A tryptophan sits on a helix of the putative mRNA interferase YoeB from Mucilaginibacter, at one end of a patch of isoleucines and a phenylalanine. Nearby run a strand with exposed backbone and a second helix carrying polar and charged side chains. This surface was the target for a 113-residue nanobody.

The target sequence: MEVIYRIIFYKEAQKDIEHWQKSGNKQAIKKISDIVEALQRNPYSKSPGDPEKLKYTDGYSRRIDRKNRITYEINDMAKEVIIFSMRGHYDDK

The starting nanobody: QVQLQESGGGLVQAGGSLRLSCAASGNPFDINNLGWYRQAPGKEREFVAAILPLDMKLYADSVKGRFTISRDNAKNTVYLQMNSLKPEDTAVYYCASRNSGYWGQGTQVTVSS

Modelled complex:
Amino acid sequence: MEVIYRIIFYKEAQKDIEHWQKSGNKQAIKKISDIVEALQRNPYSKSPGDPEKLKYTDGYSRRIDRKNRITYEINDMAKEVIIFSMRGHYDDK
Amino acid sequence: QVQLQESGGGLVQAGGSLRLSCAASGNPFDINNLGWYRQAPGKEREFVAAILPLDMKLYADSVKGRFTISRDNAKNTVYLQMNSLKPEDTAVYYCASRNSGYWGQGTQVTVSS
Repeated sequence: MEVIYRIIFYKEAQKDIEHWQKSGNKQAIKKISDIVEALQRNPYSKSPGDPEKLKYTDGYSRRIDRKNRITYEINDMAKEVIIFSMRGHYDDK
Repeated sequence: QVQLQESGGGLVQAGGSLRLSCAASGNPFDINNLGWYRQAPGKEREFVAAILPLDMKLYADSVKGRFTISRDNAKNTVYLQMNSLKPEDTAVYYCASRNSGYWGQGTQVTVSS
């Protein structure tokens, strides 16, 4: 039986969607699409985007390109993936 | 606060086509993350197709190549074009907001042999 997680975009991720739509960056949009499809099917998959567990939160990231990552949390009880951002990177040390 | 209204179901012969519509009202972001599910008698509800922002689409393997999901932003409506229908496609088809978890009441599709 196929288990499909719902994808929930929080406010910052919604703004990032607008950015990507206006950008015309087809390569990044395709990578985001591949990542989101993988998250829907299995958010613990090992690809694409070189998944990493975040250091200071309960979340994860996957790489869109050299400058941009998608950050998310997984709620297994509700079968949800919550995407917090899809632009820039979280490692702001 | 999202309302979803399915339409377009009915009785069709095998090999035929139907187009389902899901008219949505409410938060625009919720209507940009919609999915179709179906439930046949005695079976669990199963995923059929989803359309997300950036025109991202996902299909169950059982319908890939036969069903097409699309969106008309001006009408806040998502469509499921169902071609090459088979008796095993017989089910109640539901539209759902995948961002918020609201469901429509469903529309019956019956495919006769």

The structures here are models, so every effect on binding is a prediction, not a measurement. Residues are numbered straight along each chain, without an antibody scheme.

At the start, the nanobody's CDR2 laid L52, P53, L54, M56 and L58 across the target's strand and helices, with L54 against that tryptophan, W20. N33 in CDR1 and R98 and N99 in CDR3 hydrogen-bonded to the strand's backbone. Each variant was built on the running best and compared with it.

The first variant combined L54G in CDR2 with R98Y in CDR3, and was predicted to bind far worse. L54 had rested against the target's I17, W20 and Q21, while R98 had hydrogen-bonded to Q40 and the strand. The model could no longer place the nanobody reliably. Glycine gives up a hydrophobic side chain and tyrosine trades charge for a ring, so either could have been responsible.

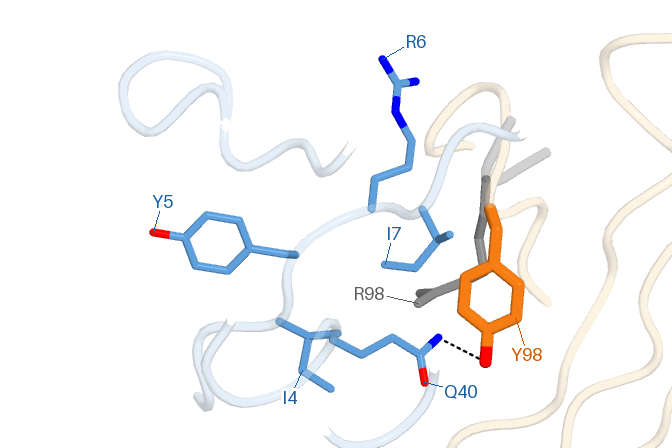
R98Y near the target's Y5, R6, I7 and Q40, with the old side chain gray, the new one orange and target residues blue. Only one of the repeated predictions is pictured each time, with dashes for its possible hydrogen bonds; the description keeps to bonds found in a majority of the models.

N33K in CDR1 with S100L in CDR3 also scored far below the starting design. The binder's N33 had hydrogen-bonded to the backbone of target I7, whereas S100 only grazed target R6. A long, charged lysine may fit poorly beside the strand, but with two changes and no dependable pose, that remains a guess.

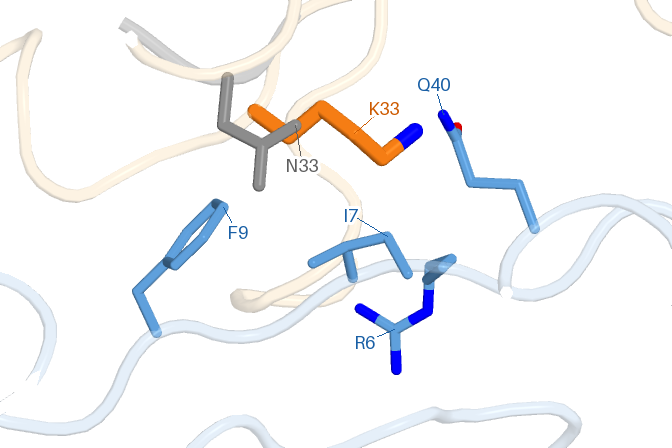
N33K, laid onto the earlier pose, beside the target's R6, I7, F9 and Q40.

With F29R in CDR1 and L52Y in CDR2, the modelled interface deteriorated sharply. F29 had leaned on the target's F9, Q14 and I17, and L52 on I7 and F9. The pair brought a charge and a larger ring to a mostly greasy surface, and no clear binding mode emerged.

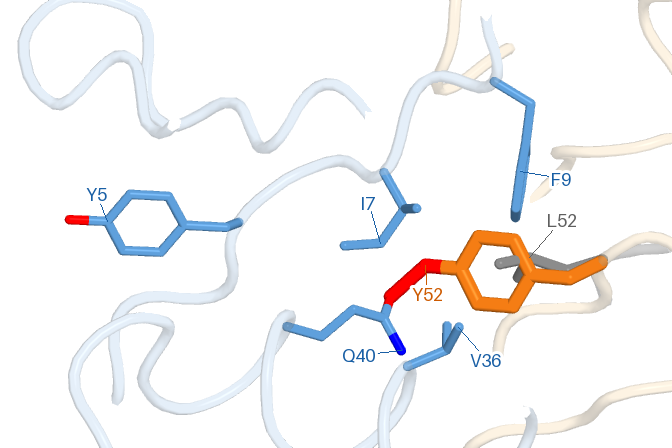
L52Y among the target's Y5, I7, F9, V36 and Q40.

L54F on its own was predicted to be harmful. Phenylalanine is hydrophobic like leucine, yet the fit against the target's I17, W20 and Q21 gave way to an uncertain placement. This suggests that shape matters here as well as greasiness.

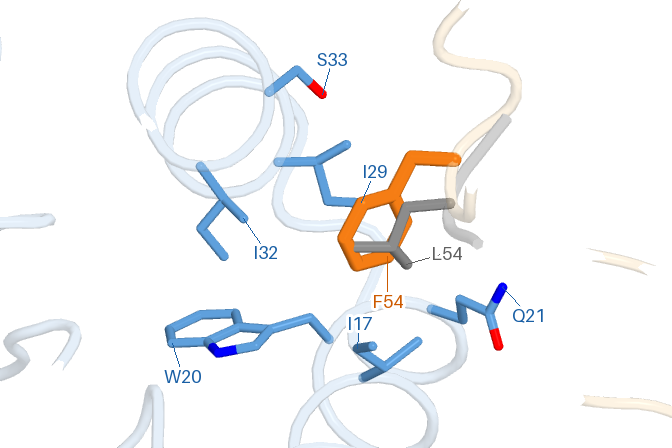
L54F with the target's I17, W20, Q21 and I32.

L58E, further along CDR2, made the nanobody less likely to bind, by the model. Leucine had touched the target's I4, E37 and Q40. The variant had no trustworthy pose, but glutamate would put a negative charge near E37 and remove a nonpolar contact, both plausible costs.

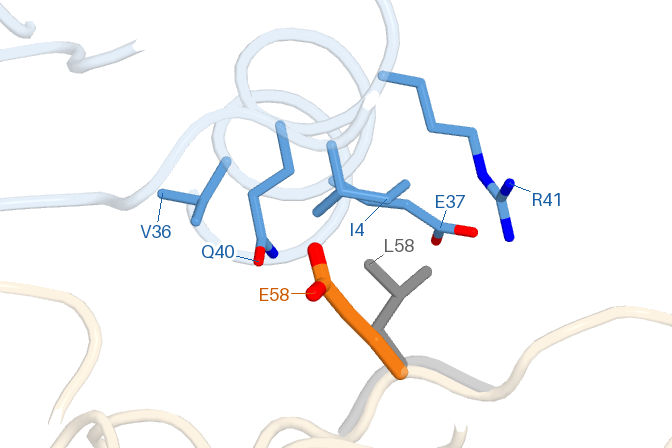
L58E, overlaid on the earlier pose, near the target's I4, E37, Q40 and R41.

Next came N32D in CDR1 with M56I in CDR2, and the modelled interface improved. Binder position 32 had no steady target contact before or after. Methionine at 56 had reached the target's I32, S33 and V36, while isoleucine touched only S33. Elsewhere, the binder's K64 gained a salt bridge to target E37 and its F47 met Q40, while F29, E44 and L58 lost their contacts with the target's F9, M1 and I4, respectively. The nanobody may have settled a little differently, though neither change can be credited alone. Both were carried forward in the running best.

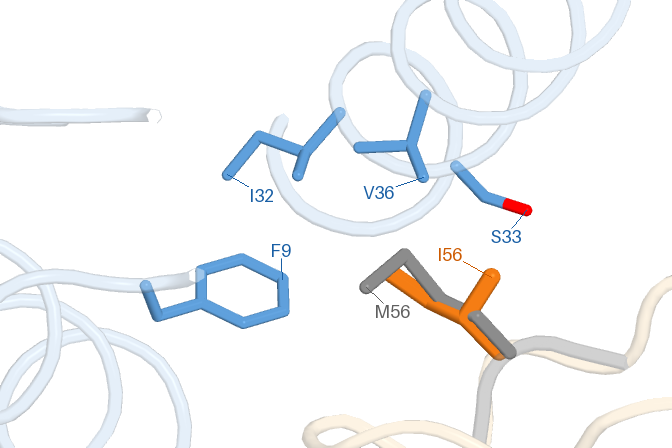
M56I facing the target's F9, I32, S33 and V36.

The variant with F29H and L54T was predicted to bind far worse than this design. By now F29 lay against target Q14, and L54 reached target I32 as well as I17, W20 and Q21. Both replacements are more polar, and the shorter threonine would probably leave part of that patch uncovered. The model found no convincing arrangement to separate their effects.

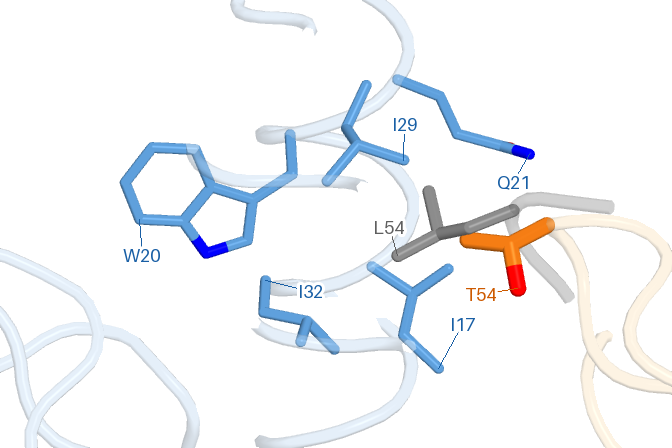
L54T beside the target's I17, W20, Q21 and I32.

I56L scored far below the running best. Isoleucine had sat against target S33, and with leucine the placement of the nanobody became uncertain. The two are isomers, so the cause may lie in where the side chain branches; the contacts alone do not explain it.

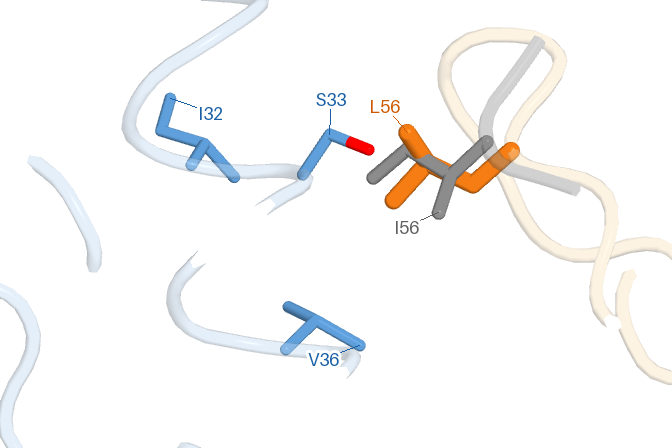
I56L next to the target's I32, S33 and V36.

Pairing I56M with R98W was predicted to be very harmful. Methionine restored the original residue opposite target S33. Tryptophan replaced an arginine that bonded to target Q40 through its side chain and to R6 through its backbone. The bulky ring is a reasonable suspect, but this pair, which had no reliable pose, could not establish that.

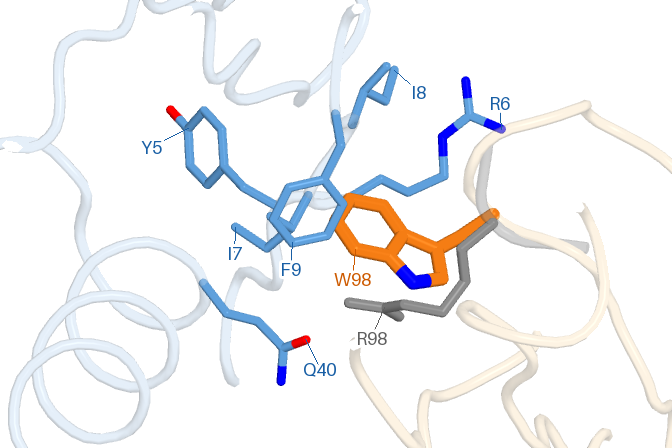
R98W, superimposed on the earlier pose, near the target's R6, I7, I8 and Q40.

L52Y, this time alone, made the modelled interface deteriorate. Tyrosine still met the target's I7 and F9, as leucine had. However, the binder's N33 lost its hydrogen bond to the I7 backbone, and R98 lost its bond to Q40. The larger ring probably kept its own contacts by nudging its neighbors out of place.

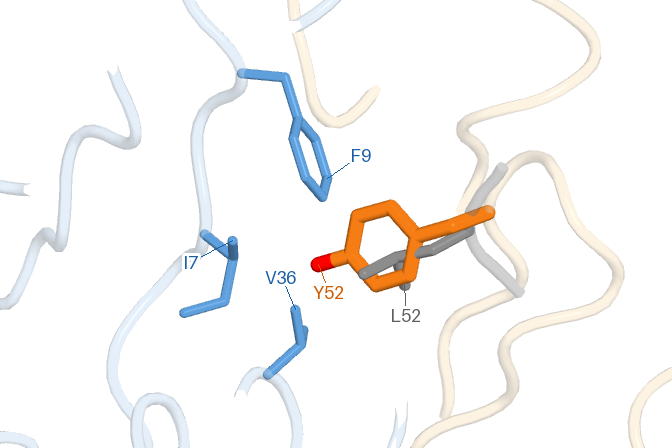
L52Y against the target's I7, F9 and V36.

R98E reversed a charge in CDR3 and was predicted to bind far better. The backbone hydrogen bond to target R6 survived, the bond to Q40 went, and the glutamate now lay against R6. No salt bridge appeared, but replacing a positive side chain with a negative one beside an arginine probably made the local electrostatics more favorable. E98 joined the running best.

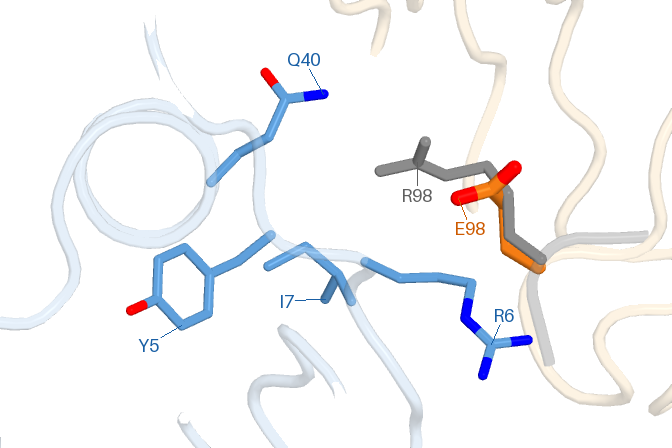
R98E with the target's Y5, R6, I7 and Q40.

E98W at the same position scored far below that design. Tryptophan kept both the backbone bond and the contact with target R6, and even reached I7, while the binder's F47 lost touch with Q40. The extra nonpolar contact apparently could not make up for losing a compact, negatively charged partner for R6.

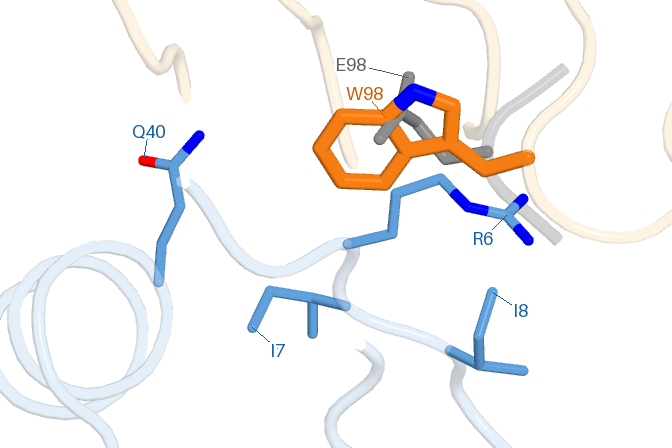
E98W alongside the target's R6, I7, I8 and Q40.

Together, L58F and Y59W in CDR2 left the nanobody much less likely to bind, by the model. Phenylalanine added target V36 to leucine's contacts with E37 and Q40, and position 59 kept its backbone hydrogen bond to target R41. The salt bridge from binder K64 to E37 disappeared, however. One or both larger rings may have disturbed this edge of the interface.

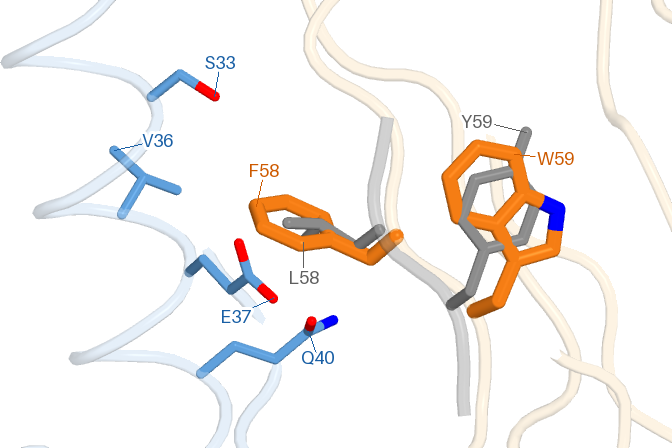
L58F and Y59W near the target's S33, V36, E37 and Q40.

L54N was predicted to be strongly harmful. Asparagine is close to leucine in size, but offers a polar amide to the target's I17, W20, Q21 and I32, and the model could not settle on a pose. Shielding that amide from water on a largely hydrophobic patch would probably be costly.

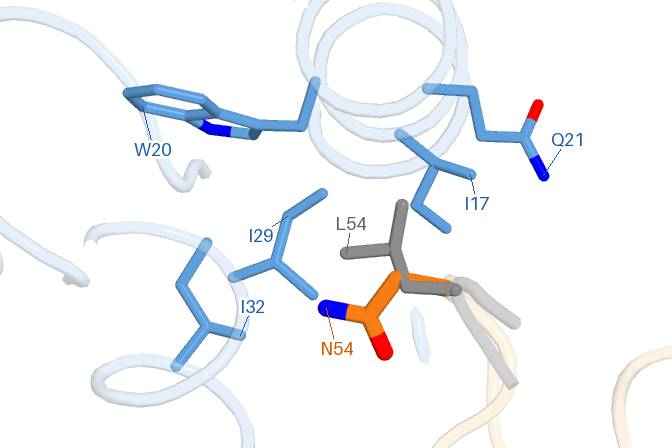
L54N, placed on the earlier pose, among the target's I17, W20, Q21 and I32.

I56M alone was predicted to be harmless, scoring about level with the running best. Isoleucine by now touched the target's S33 and V36, and methionine extended that to F9 and I32, with no evident benefit. This hints that tryptophan was the problem in the I56M and R98W pair, and that M56I need not explain the earlier gain with N32D, though the surrounding sequence had since changed. I56 stayed.

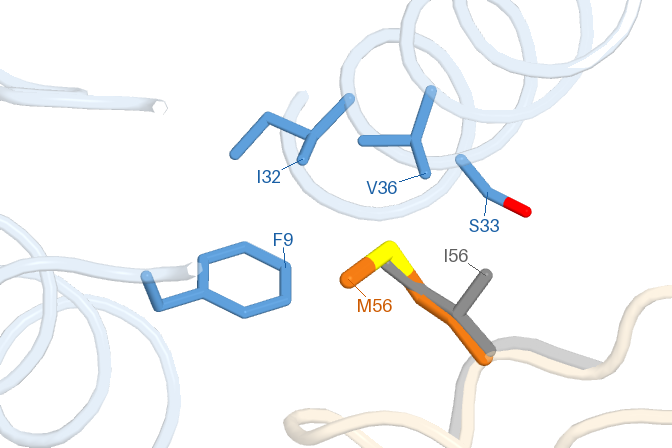
I56M with the target's F9, I32, S33 and V36.

With L54H, the modelled interface deteriorated greatly. Leucine's contacts with the target's I17, W20, Q21 and I32 again gave way to an unresolved placement. Histidine is both flat and polar, so it may combine the drawbacks inferred for phenylalanine and asparagine.

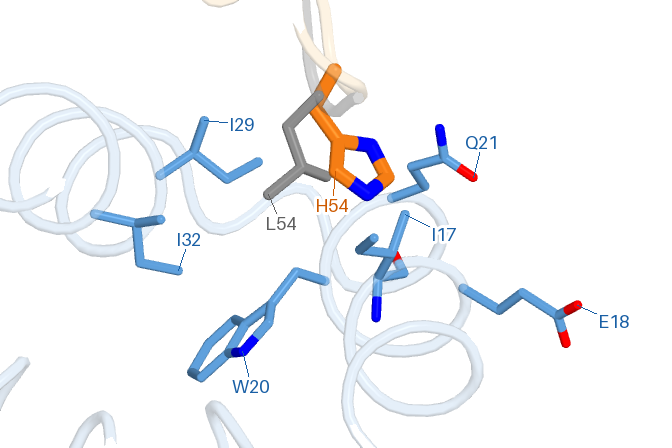
L54H, shown on the earlier pose, by the target's I17, W20, Q21 and I32.

The L58Y variant was predicted to bind far worse. Where leucine had lain against the target's E37 and Q40, tyrosine met I4 and Q40, and the binder's F47 lost its own contact with Q40. The ring seems to have rearranged a corner that leucine and F47 had shared.

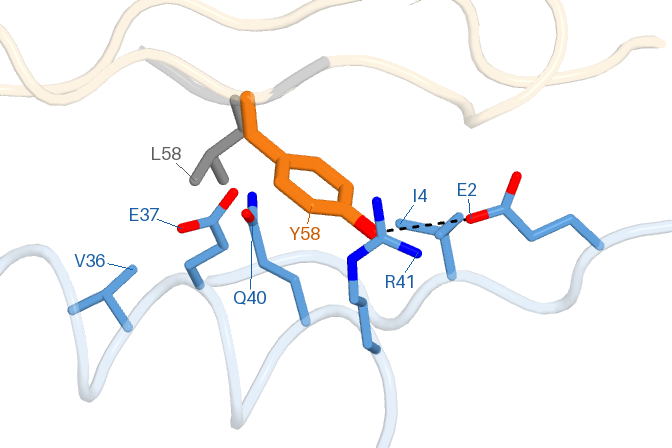
L58Y near the target's I4, E37, Q40 and R41.

L58I scored far below the running best too. Isoleucine touched the same target residues as leucine, E37 and Q40, so the contacts do not account for the drop. Branching closer to the backbone might alter the fit or the local conformation.

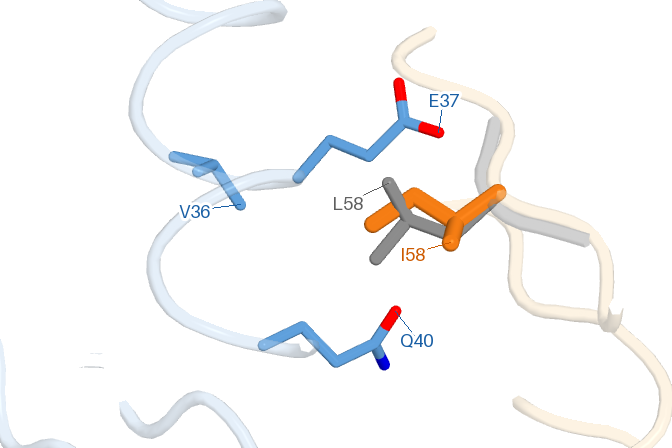
L58I beside the target's V36, E37 and Q40.

N33S in CDR1 made the nanobody more likely to bind, by the model. Asparagine had hydrogen-bonded to the backbone of target I7 and pressed against F9. Serine only brushed F9, and the binder's F29 also lost its contact with target Q14. Those losses do not explain a gain, although a smaller side chain may have eased crowding beside the strand. The change was kept.

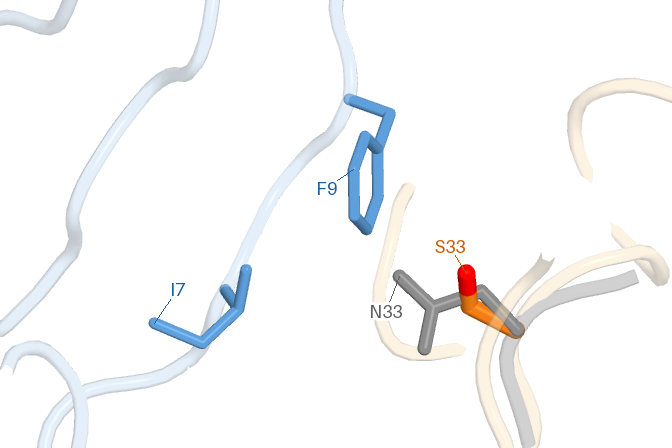
The binder's N33S next to the target's I7 and F9.

That variant was the best overall. Carrying N32D, N33S, M56I and R98E, it was predicted to bind far better than the starting nanobody, with a confidently modelled interface.

Its sequence: QVQLQESGGGLVQAGGSLRLSCAASGNPFDIDSLGWYRQAPGKEREFVAAILPLDIKLYADSVKGRFTISRDNAKNTVYLQMNSLKPEDTAVYYCASENSGYWGQGTQVTVSS

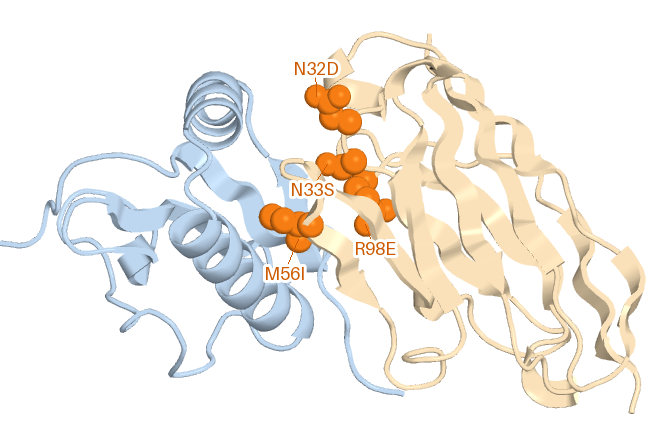
The final complex, with the target pale blue, the binder pale orange and side chains that differ from the start as orange spheres.

For this target, the predictions favor a closely fitted hydrophobic CDR2. Binder L52 and P53 cover the target's I7, F9 and I17, L54 sits against I17, W20, Q21 and I32, and L58 meets E37 and Q40. Leucine was preferred over every replacement tried at 52, 54 and 58. Position 56, facing target S33 and V36, accepted isoleucine or methionine, but not leucine.

Around that core, the predictions favor glutamate at binder position 98 beside target R6, and a small serine at 33. D32 came along in a favorable pair, with its own role unresolved. In the final model, the binder's N99 and Y59 make backbone-mediated hydrogen bonds to target F9 and R41, while its framework residues K64 and D61 form salt bridges with E37 and R41. The changes to avoid, by the model, are aromatic rings at 52, 54, 58 and 98, polar side chains at 54 and a negative charge at 58. Even swaps between leucine and isoleucine deserve caution, and touching more of the target did not by itself improve predicted binding.